# Recognition of a cupin protein by a nanobody

Target, a quercetin dioxygenase-like cupin family protein from Alphaproteobacteria: MALAHAKPGEVIGLRDEQVGATRTAALVKTSSFEAVRLGVQAGREIPWHHVPKELTLFCISGDVVLRLETREIQLRAGDWVFLEGGARHALSAHVDSTLLLTIML

Starting binder, a 114-residue nanobody: QVQLQESGGGLVQAGGSLRLSCAASGSTSSISGMGWYRQAPGKQREFVAISTSTGNRYAGSVKGRFTISRDNAKNTVYLQMNSLEPEDTAVYYCNVYKLYFEYWGQGTQVTVSA

Computed backbone of the complex, before any changes:
Amino acid sequence: MALAHAKPGEVIGLRDEQVGATRTAALVKTSSFEAVRLGVQAGREIPWHHVPKELTLFCISGDVVLRLETREIQLRAGDWVFLEGGARHALSAHVDSTLLLTIML
Amino acid sequence: QVQLQESGGGLVQAGGSLRLSCAASGSTSSISGMGWYRQAPGKQREFVAISTSTGNRYAGSVKGRFTISRDNAKNTVYLQMNSLEPEDTAVYYCNVYKLYFEYWGQGTQVTVSA
């Protein structure tokens, strides 16, 4: 799904997500990074994968399990984490959840 | 963008079999999961099966009757549906994950008559 990307200097509000708005959407992709509003529905899983560079996840709302090869990480609203490039991971959610994902390019 | 093309739906008698296919095309690098959902009239779309690098998972209602498989070289997922029952009647949707992004096909109708 392709949405219009944010312009430089344009404010994108990520607080107070609409009820039922758990769809994943790219916010912007530059030469340096991609930012994504990431939705994870309760009971759904984003399958195991990796990306080549660092990434960050910030939980805007909900209750997310980030699975790594060696452990699981719980992310609740306000929690932030980063992963090194190549780190395999999967995500699932206990309730419908929204995160800000930033992927370095 | 990933484009999805389902095929293999149709009308079958109870106890029969069908094989669904879904081919992914376009930007198909880094596909991490391919699977199937279904939606019967008046019901919510429900999970059927998914194939990922860690294995295959099935909804309880189809376990033992349906088998999911992938041909990664063709970016194609299959759903072998055996011992079909009238309650399996639904539109079946292909679902694909590329990294964090989810893509859906347009659906293929499966109708199981008594």

The site combined target strands bearing Glu34, Val36, Leu38, Arg44, Glu45, Ile46, Leu101 and Ile103 with loops bearing Thr24, Pro47 through Val51, Arg88 and His89. The nanobody met it mainly through CDR2 and CDR3. Numbering runs sequentially along each chain, without an antibody scheme.

All structures and binding changes were computed, not measured. Each candidate carried replacements in the binder and was compared with the parent sequence, the best design up to that point.

## 1. G33S and F101Y

The binder's Gly33, in CDR1, only grazed target Pro47, while Phe101, in CDR3, lay against target Thr24, Ala26 and Val36. Variant G33S/F101Y behaved in the model as an improved binder and became the parent sequence.

Ser33 packed against Pro47. Tyr101 gave up Ala26 but hydrogen-bonded to target Glu34, suggesting that a hydroxyl suited the polar edge of this patch, although neither replacement was tested alone. Binder Ser32 and Ile50 gained packing on target His49 and Pro47, respectively, while Tyr37, Thr52 and Tyr97 lost contacts with target Arg44 or Pro47.

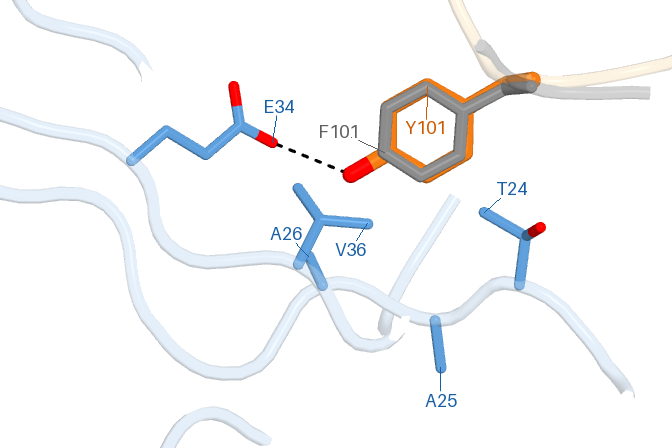
F101Y beside target Thr24, Ala26, Glu34 and Val36, with the old side chain gray, the new one orange and target residues blue. In every panel, a dashed line is a polar contact in that particular model; the text follows the consensus of the predictions, so the two can differ.

## 2. S53N and Y97R

Binder Ser53, in CDR2, brushed target Trp48 and Arg88. Tyr97, in CDR3, rested on target Ile46 and Pro47 and hydrogen-bonded to the Glu45 backbone. Predicted affinity following S53N/Y97R decreased sharply relative to the parent sequence.

No reliable binding pose emerged. Arginine may have been a poor substitute for a ring on this nonpolar surface, particularly near the like charge of target Arg44.

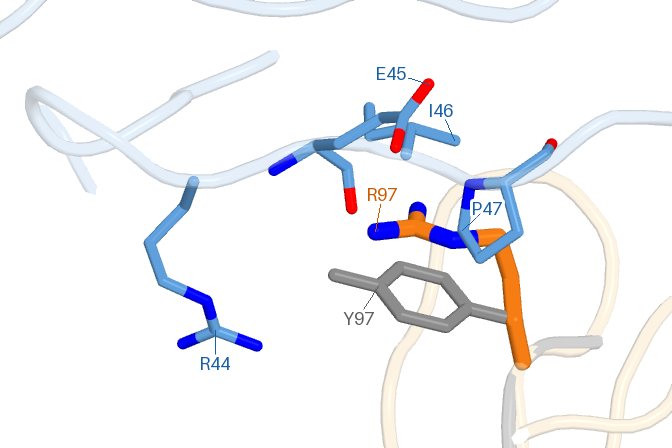
Y97R overlaid on the parent's pose, near target Arg44, Glu45, Ile46 and Pro47.

## 3. S32D and Y100S

Binder Ser32, in CDR1, touched target His49. Tyr100, in CDR3, nestled among target Leu38, Ile46, His49, Leu101 and Ile103, hydrogen-bonding to His49 and His89. For the S32D/Y100S variant, computed affinity declined steeply.

The complex could not be modelled with confidence. Serine probably left the largely hydrophobic pocket unfilled, too short to reach the histidines, though Asp32 may also have contributed.

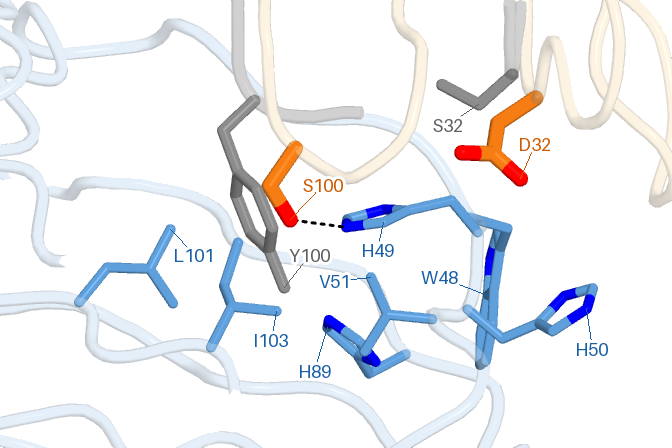
Y100S and S32D with target Trp48, His49, His89, Leu101 and Ile103.

## 4. Y101L and Y103W

Binder Tyr101 joined packing on target Thr24 and Val36 to its bond with Glu34, whereas Tyr103, also in CDR3, had no persistent target contact. It seemed from the prediction that Y101L/Y103W left affinity far lower.

The pose was uncertain. Leucine offered neither a flat ring nor a hydroxyl, a plausible cause that could not be separated from the added bulk of Trp103.

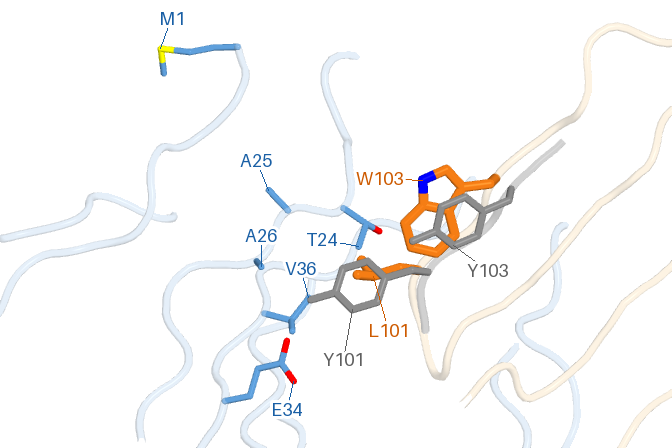
Y101L and Y103W with target Met1, Thr24, Glu34 and Val36.

## 5. S53I and Y97R

These replacements removed binder Ser53, at the fringe of target Trp48 and Arg88, and Tyr97, which covered target Ile46 and Pro47. Variant S53I/Y97R was predicted to be a severely compromised binder.

Again no dependable pose was found. The same result with either a polar or a nonpolar residue at 53 pointed toward the shared Arg97, without proving it responsible.

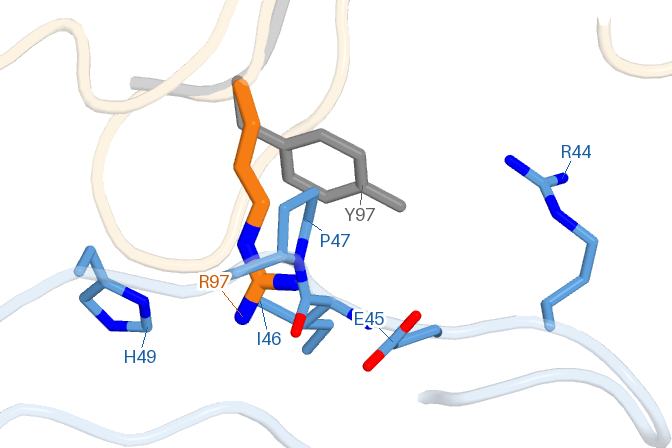
Y97R superimposed on the parent's pose, beside target Arg44, Ile46, Pro47 and His49.

## 6. L99I and Y101F

Binder Leu99, in CDR3, leaned on target His49 and Val51, and Tyr101 spanned target Thr24, Val36 and Glu34. Against the parent sequence, modelled affinity following L99I/Y101F decreased greatly.

Ile99 retained only Val51, and binder Ser32 also lost His49. Phe101 packed on Thr24, Ala25, Ala26 and Val36 but could not hydrogen-bond to Glu34. Its broader packing apparently failed to offset the missing bond, the altered branching at 99, or both.

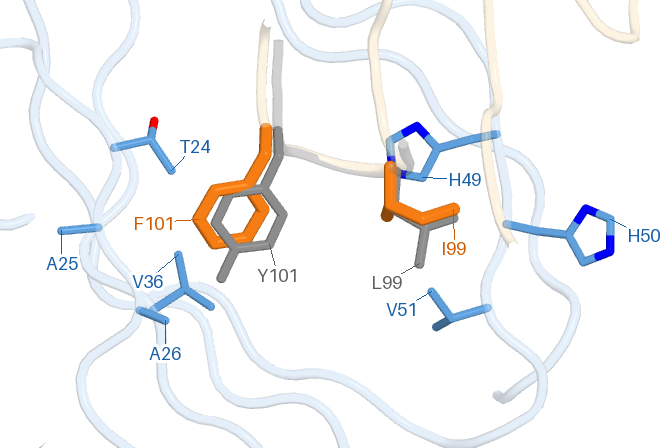
Y101F and L99I with target Thr24, Ala25, Ala26, Val36, His49 and Val51.

## 7. Y101E

Binder Tyr101, the partner of target Thr24, Glu34 and Val36, was changed alone. For the Y101E variant, predicted affinity fell steeply.

No trustworthy pose remained. Glutamate removed the ring and would have brought a negative charge near Glu34, probably turning an attraction into a repulsion.

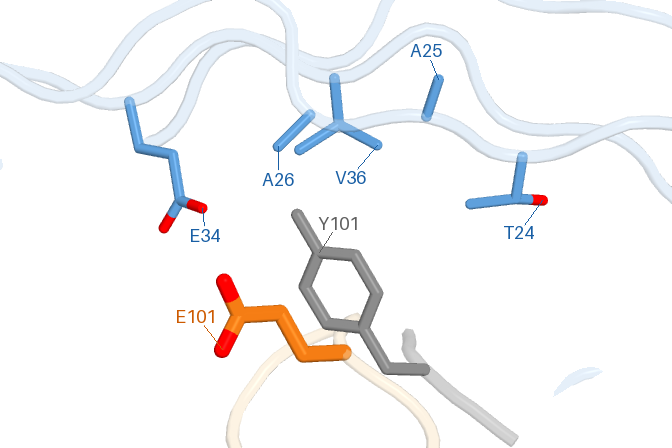
Y101E near target Thr24, Glu34 and Val36.

## 8. L99S and Y101N

Binder Leu99 supplied packing on target His49 and Val51, and Tyr101 on target Thr24 and Val36, alongside its Glu34 bond. The calculation suggested that L99S/Y101N left affinity much lower.

The model settled on no convincing pose. Both new side chains could form hydrogen bonds, but they were presumably too small and polar to replace the lost nonpolar surface.

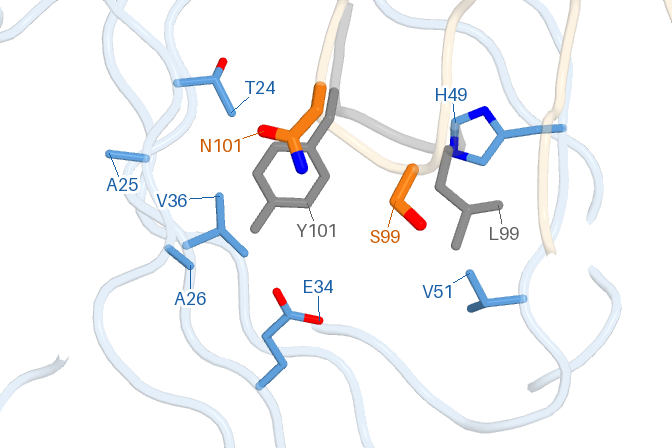
L99S and Y101N laid onto the parent's pose, with target Thr24, Glu34, Val36, His49 and Val51.

## 9. S32D

Binder Ser32, which packed against target His49, was now replaced by itself. Variant S32D behaved computationally as a compromised binder.

Asp32 still touched His49, and binder Ser53 gained a hydrogen bond to target Arg88. However, binder Ile50 and Thr54 lost their packing on target Pro47 and Trp48, and Arg57 its salt bridge to target Glu45. The carboxylate may have shifted the seating of CDR2. This milder decline implied that Y100S had added to the loss in candidate 3.

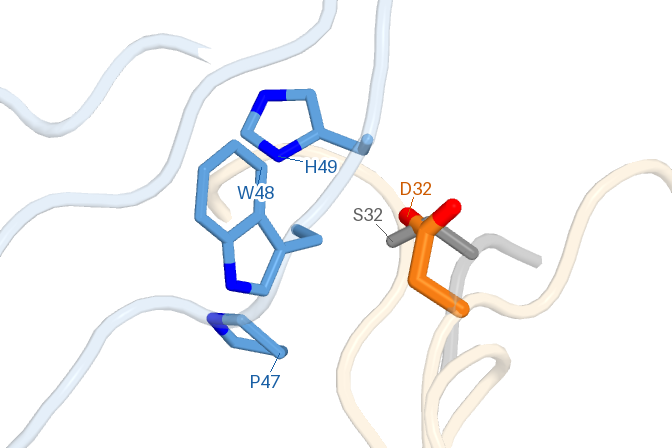
S32D beside target Pro47, Trp48 and His49.

## 10. S53N and Y101I

Binder Ser53 skimmed target Trp48 and Arg88, while Tyr101 engaged target Thr24, Glu34 and Val36. Expected affinity following S53N/Y101I decreased to far below that of the parent sequence.

The binder could not be placed reliably. As with leucine, hydrophobicity alone seemed insufficient at 101, although the effect of Asn53 was unresolved.

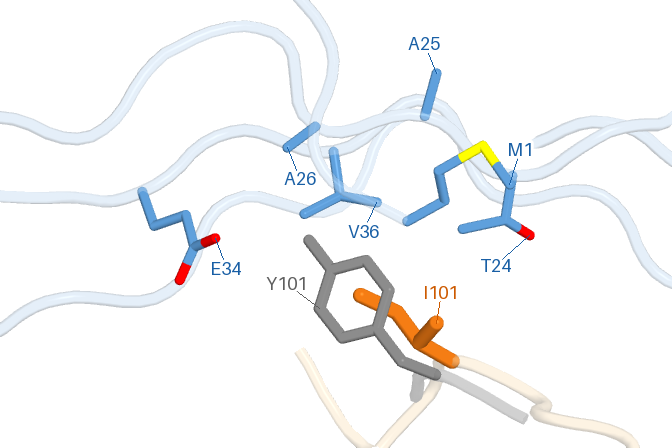
Y101I with target Thr24, Ala26, Glu34 and Val36.

## 11. E102V and Y103F

Binder Glu102, in CDR3, formed a salt bridge with target Arg44, and Tyr103 made no lasting contact. For the E102V/Y103F variant, modelled affinity declined.

Neither new residue engaged the target steadily, though binder Tyr101 gained packing on target Ala25. Loss of the charge pair was the likeliest explanation.

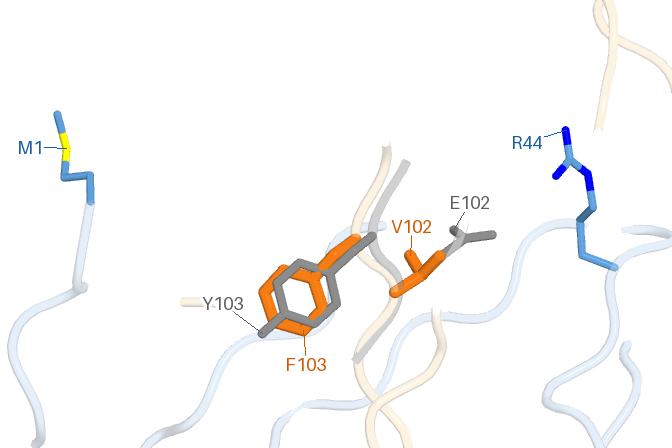
E102V and Y103F with target Met1 and Arg44.

## 12. R57K

Binder Arg57, in CDR2, made a salt bridge with target Glu45. It appeared that R57K left predicted affinity lower.

Lys57 scarcely reached Glu45, and a new hydrogen bond from binder Ser53 to target Arg88 did not compensate. With the charge conserved, arginine's reach and broad guanidinium group were probably what mattered.

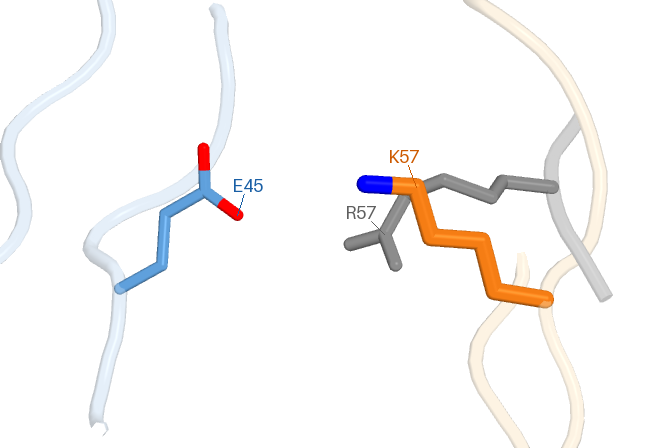
R57K opposite target Glu45.

## 13. Y97W

Binder Tyr97 packed on target Ile46 and Pro47 and hydrogen-bonded to the backbone of Glu45. Variant Y97W was predicted to be an improved binder and became the parent sequence.

Trp97 kept the packing and lost the hydrogen bond. It gained no new partner to explain the result, but the larger indole may have covered the same nonpolar surface more fully.

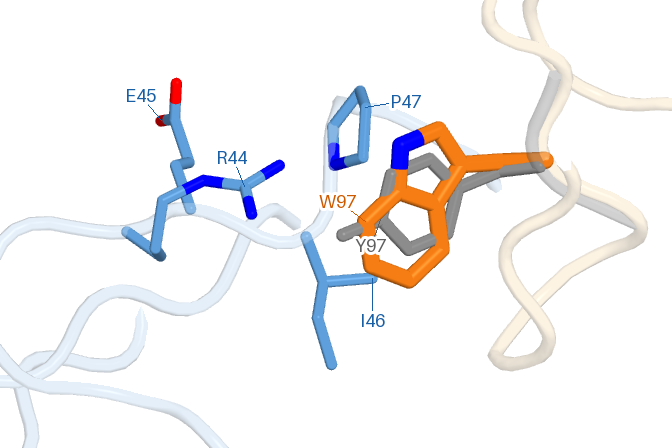
Y97W beside target Glu45, Ile46 and Pro47.

## 14. W97D

The binder's new Trp97 lay across target Ile46 and Pro47. With this parent sequence as reference, computed affinity following W97D decreased drastically.

No credible pose was obtained. Together with the arginine candidates, this suggested that the surface favored a large ring over a charge of either sign.

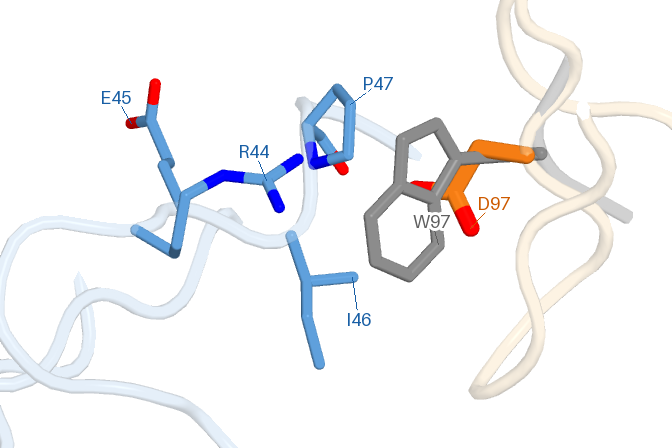
W97D placed on the parent's pose, near target Arg44, Glu45, Ile46 and Pro47.

## 15. T52D and S53L

In CDR2, binder Thr52 lightly touched target Pro47 and Trp48, as Ser53 did target Trp48, His49 and Arg88. For the T52D/S53L variant, predicted affinity improved, and it became the parent sequence.

Asp52 remained peripheral, whereas Leu53 packed against Trp48, His49 and Arg88. Binder Ser32 lost its packing on His49. Leucine plausibly filled space that serine had left open, but the contributions of the two replacements were not separated.

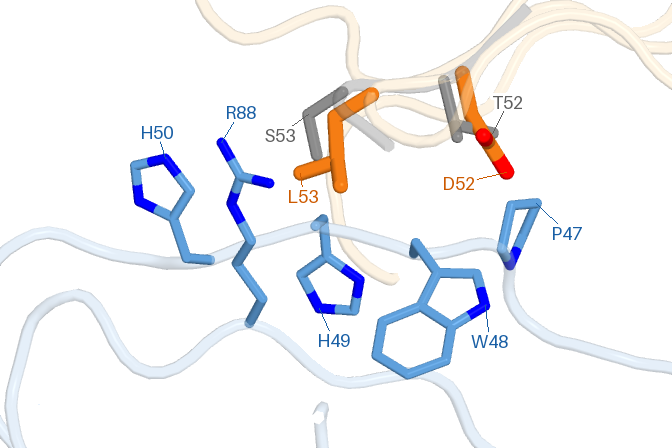
S53L and T52D with target Pro47, Trp48, His49 and Arg88.

## 16. S32W

Binder Ser32 now made only glancing contact with target Trp48 and His49. The model indicated that S32W left affinity far lower.

Trp32 packed on target His49 and Val51, and binder Leu99 lost those very partners. The indole seemed to have displaced an existing interaction, a cost not recovered by a new hydrogen bond between framework Tyr37 and target Arg44.

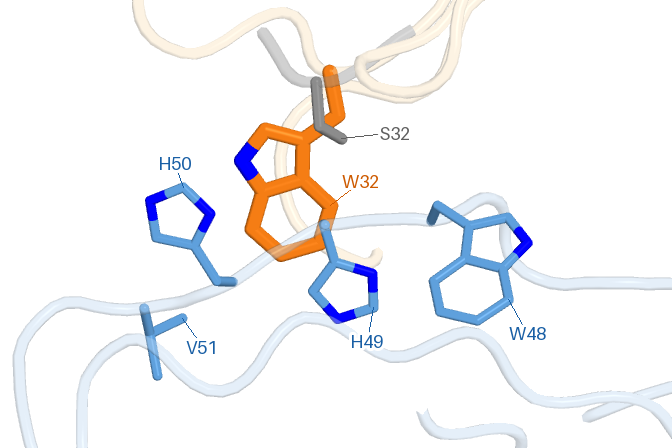
S32W beside target Trp48, His49 and Val51.

## 17. L99A and Y100F

Binder Leu99 rested on target His49 and Val51, while Tyr100 occupied the adjacent pocket, hydrogen-bonded to target His49 and His89. Variant L99A/Y100F behaved in the model as a compromised binder.

Ala99 merely grazed target Ile46, His49 and Val51. Phe100 kept the pocket contacts and packed on target Leu55 and His89 as well, but formed neither hydrogen bond. The lost hydroxyl, the shortened residue 99, or both could have accounted for the decline.

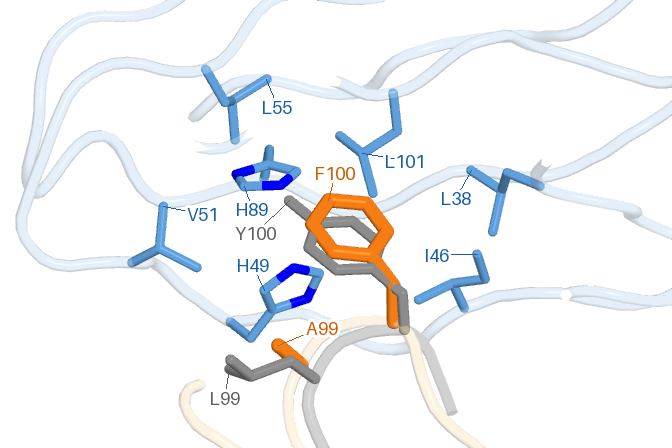
Y100F and L99A with target Leu38, Ile46, His49, Val51, Leu55 and His89.

## The resulting design

Candidate 15 was the best overall, carrying G33S, T52D, S53L, Y97W and F101Y. It had a confidently modelled interface and was predicted to bind far better than the starting nanobody.

Final sequence: QVQLQESGGGLVQAGGSLRLSCAASGSTSSISSMGWYRQAPGKQREFVAISDLTGNRYAGSVKGRFTISRDNAKNTVYLQMNSLEPEDTAVYYCNVWKLYYEYWGQGTQVTVSA

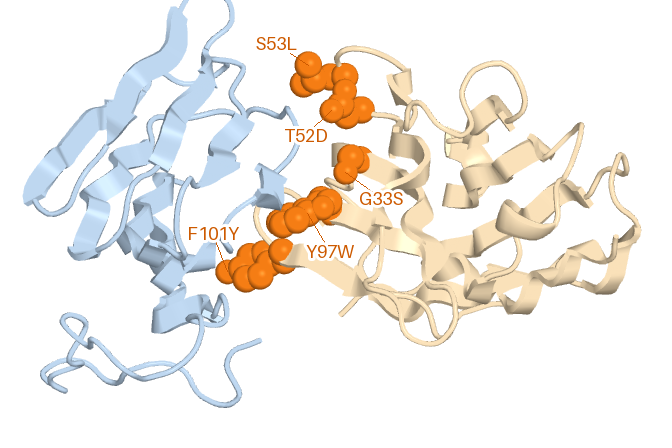
The final complex, with the target pale blue, the binder pale orange and side chains that differ from the start as orange spheres.

## What the target favors

The predictions favored an aromatic CDR3. Binder Trp97 covered target Ile46 and Pro47, Tyr100 filled the hydrophobic pocket while bonding to target His49 and His89, and Tyr101 paired packing on target Thr24 and Val36 with a bond to Glu34. Among these rings, Leu99 fitted target His49 and Val51, and an acidic residue at 102 complemented target Arg44.

Outside CDR3, the preferred design placed Leu53 against target Trp48, His49 and Arg88, supported by Ser33 and Ile50 on Pro47 and Thr54 on Trp48. Arginine was favored over lysine at 57, although its salt bridge was not among the final contacts.

The predictions argued against charge at binder position 97, acid at 101, and acid or bulk at 32. Candidates that shrank Leu99 or gave up either tyrosine at 100 or 101 also fared worse, though most carried a second replacement.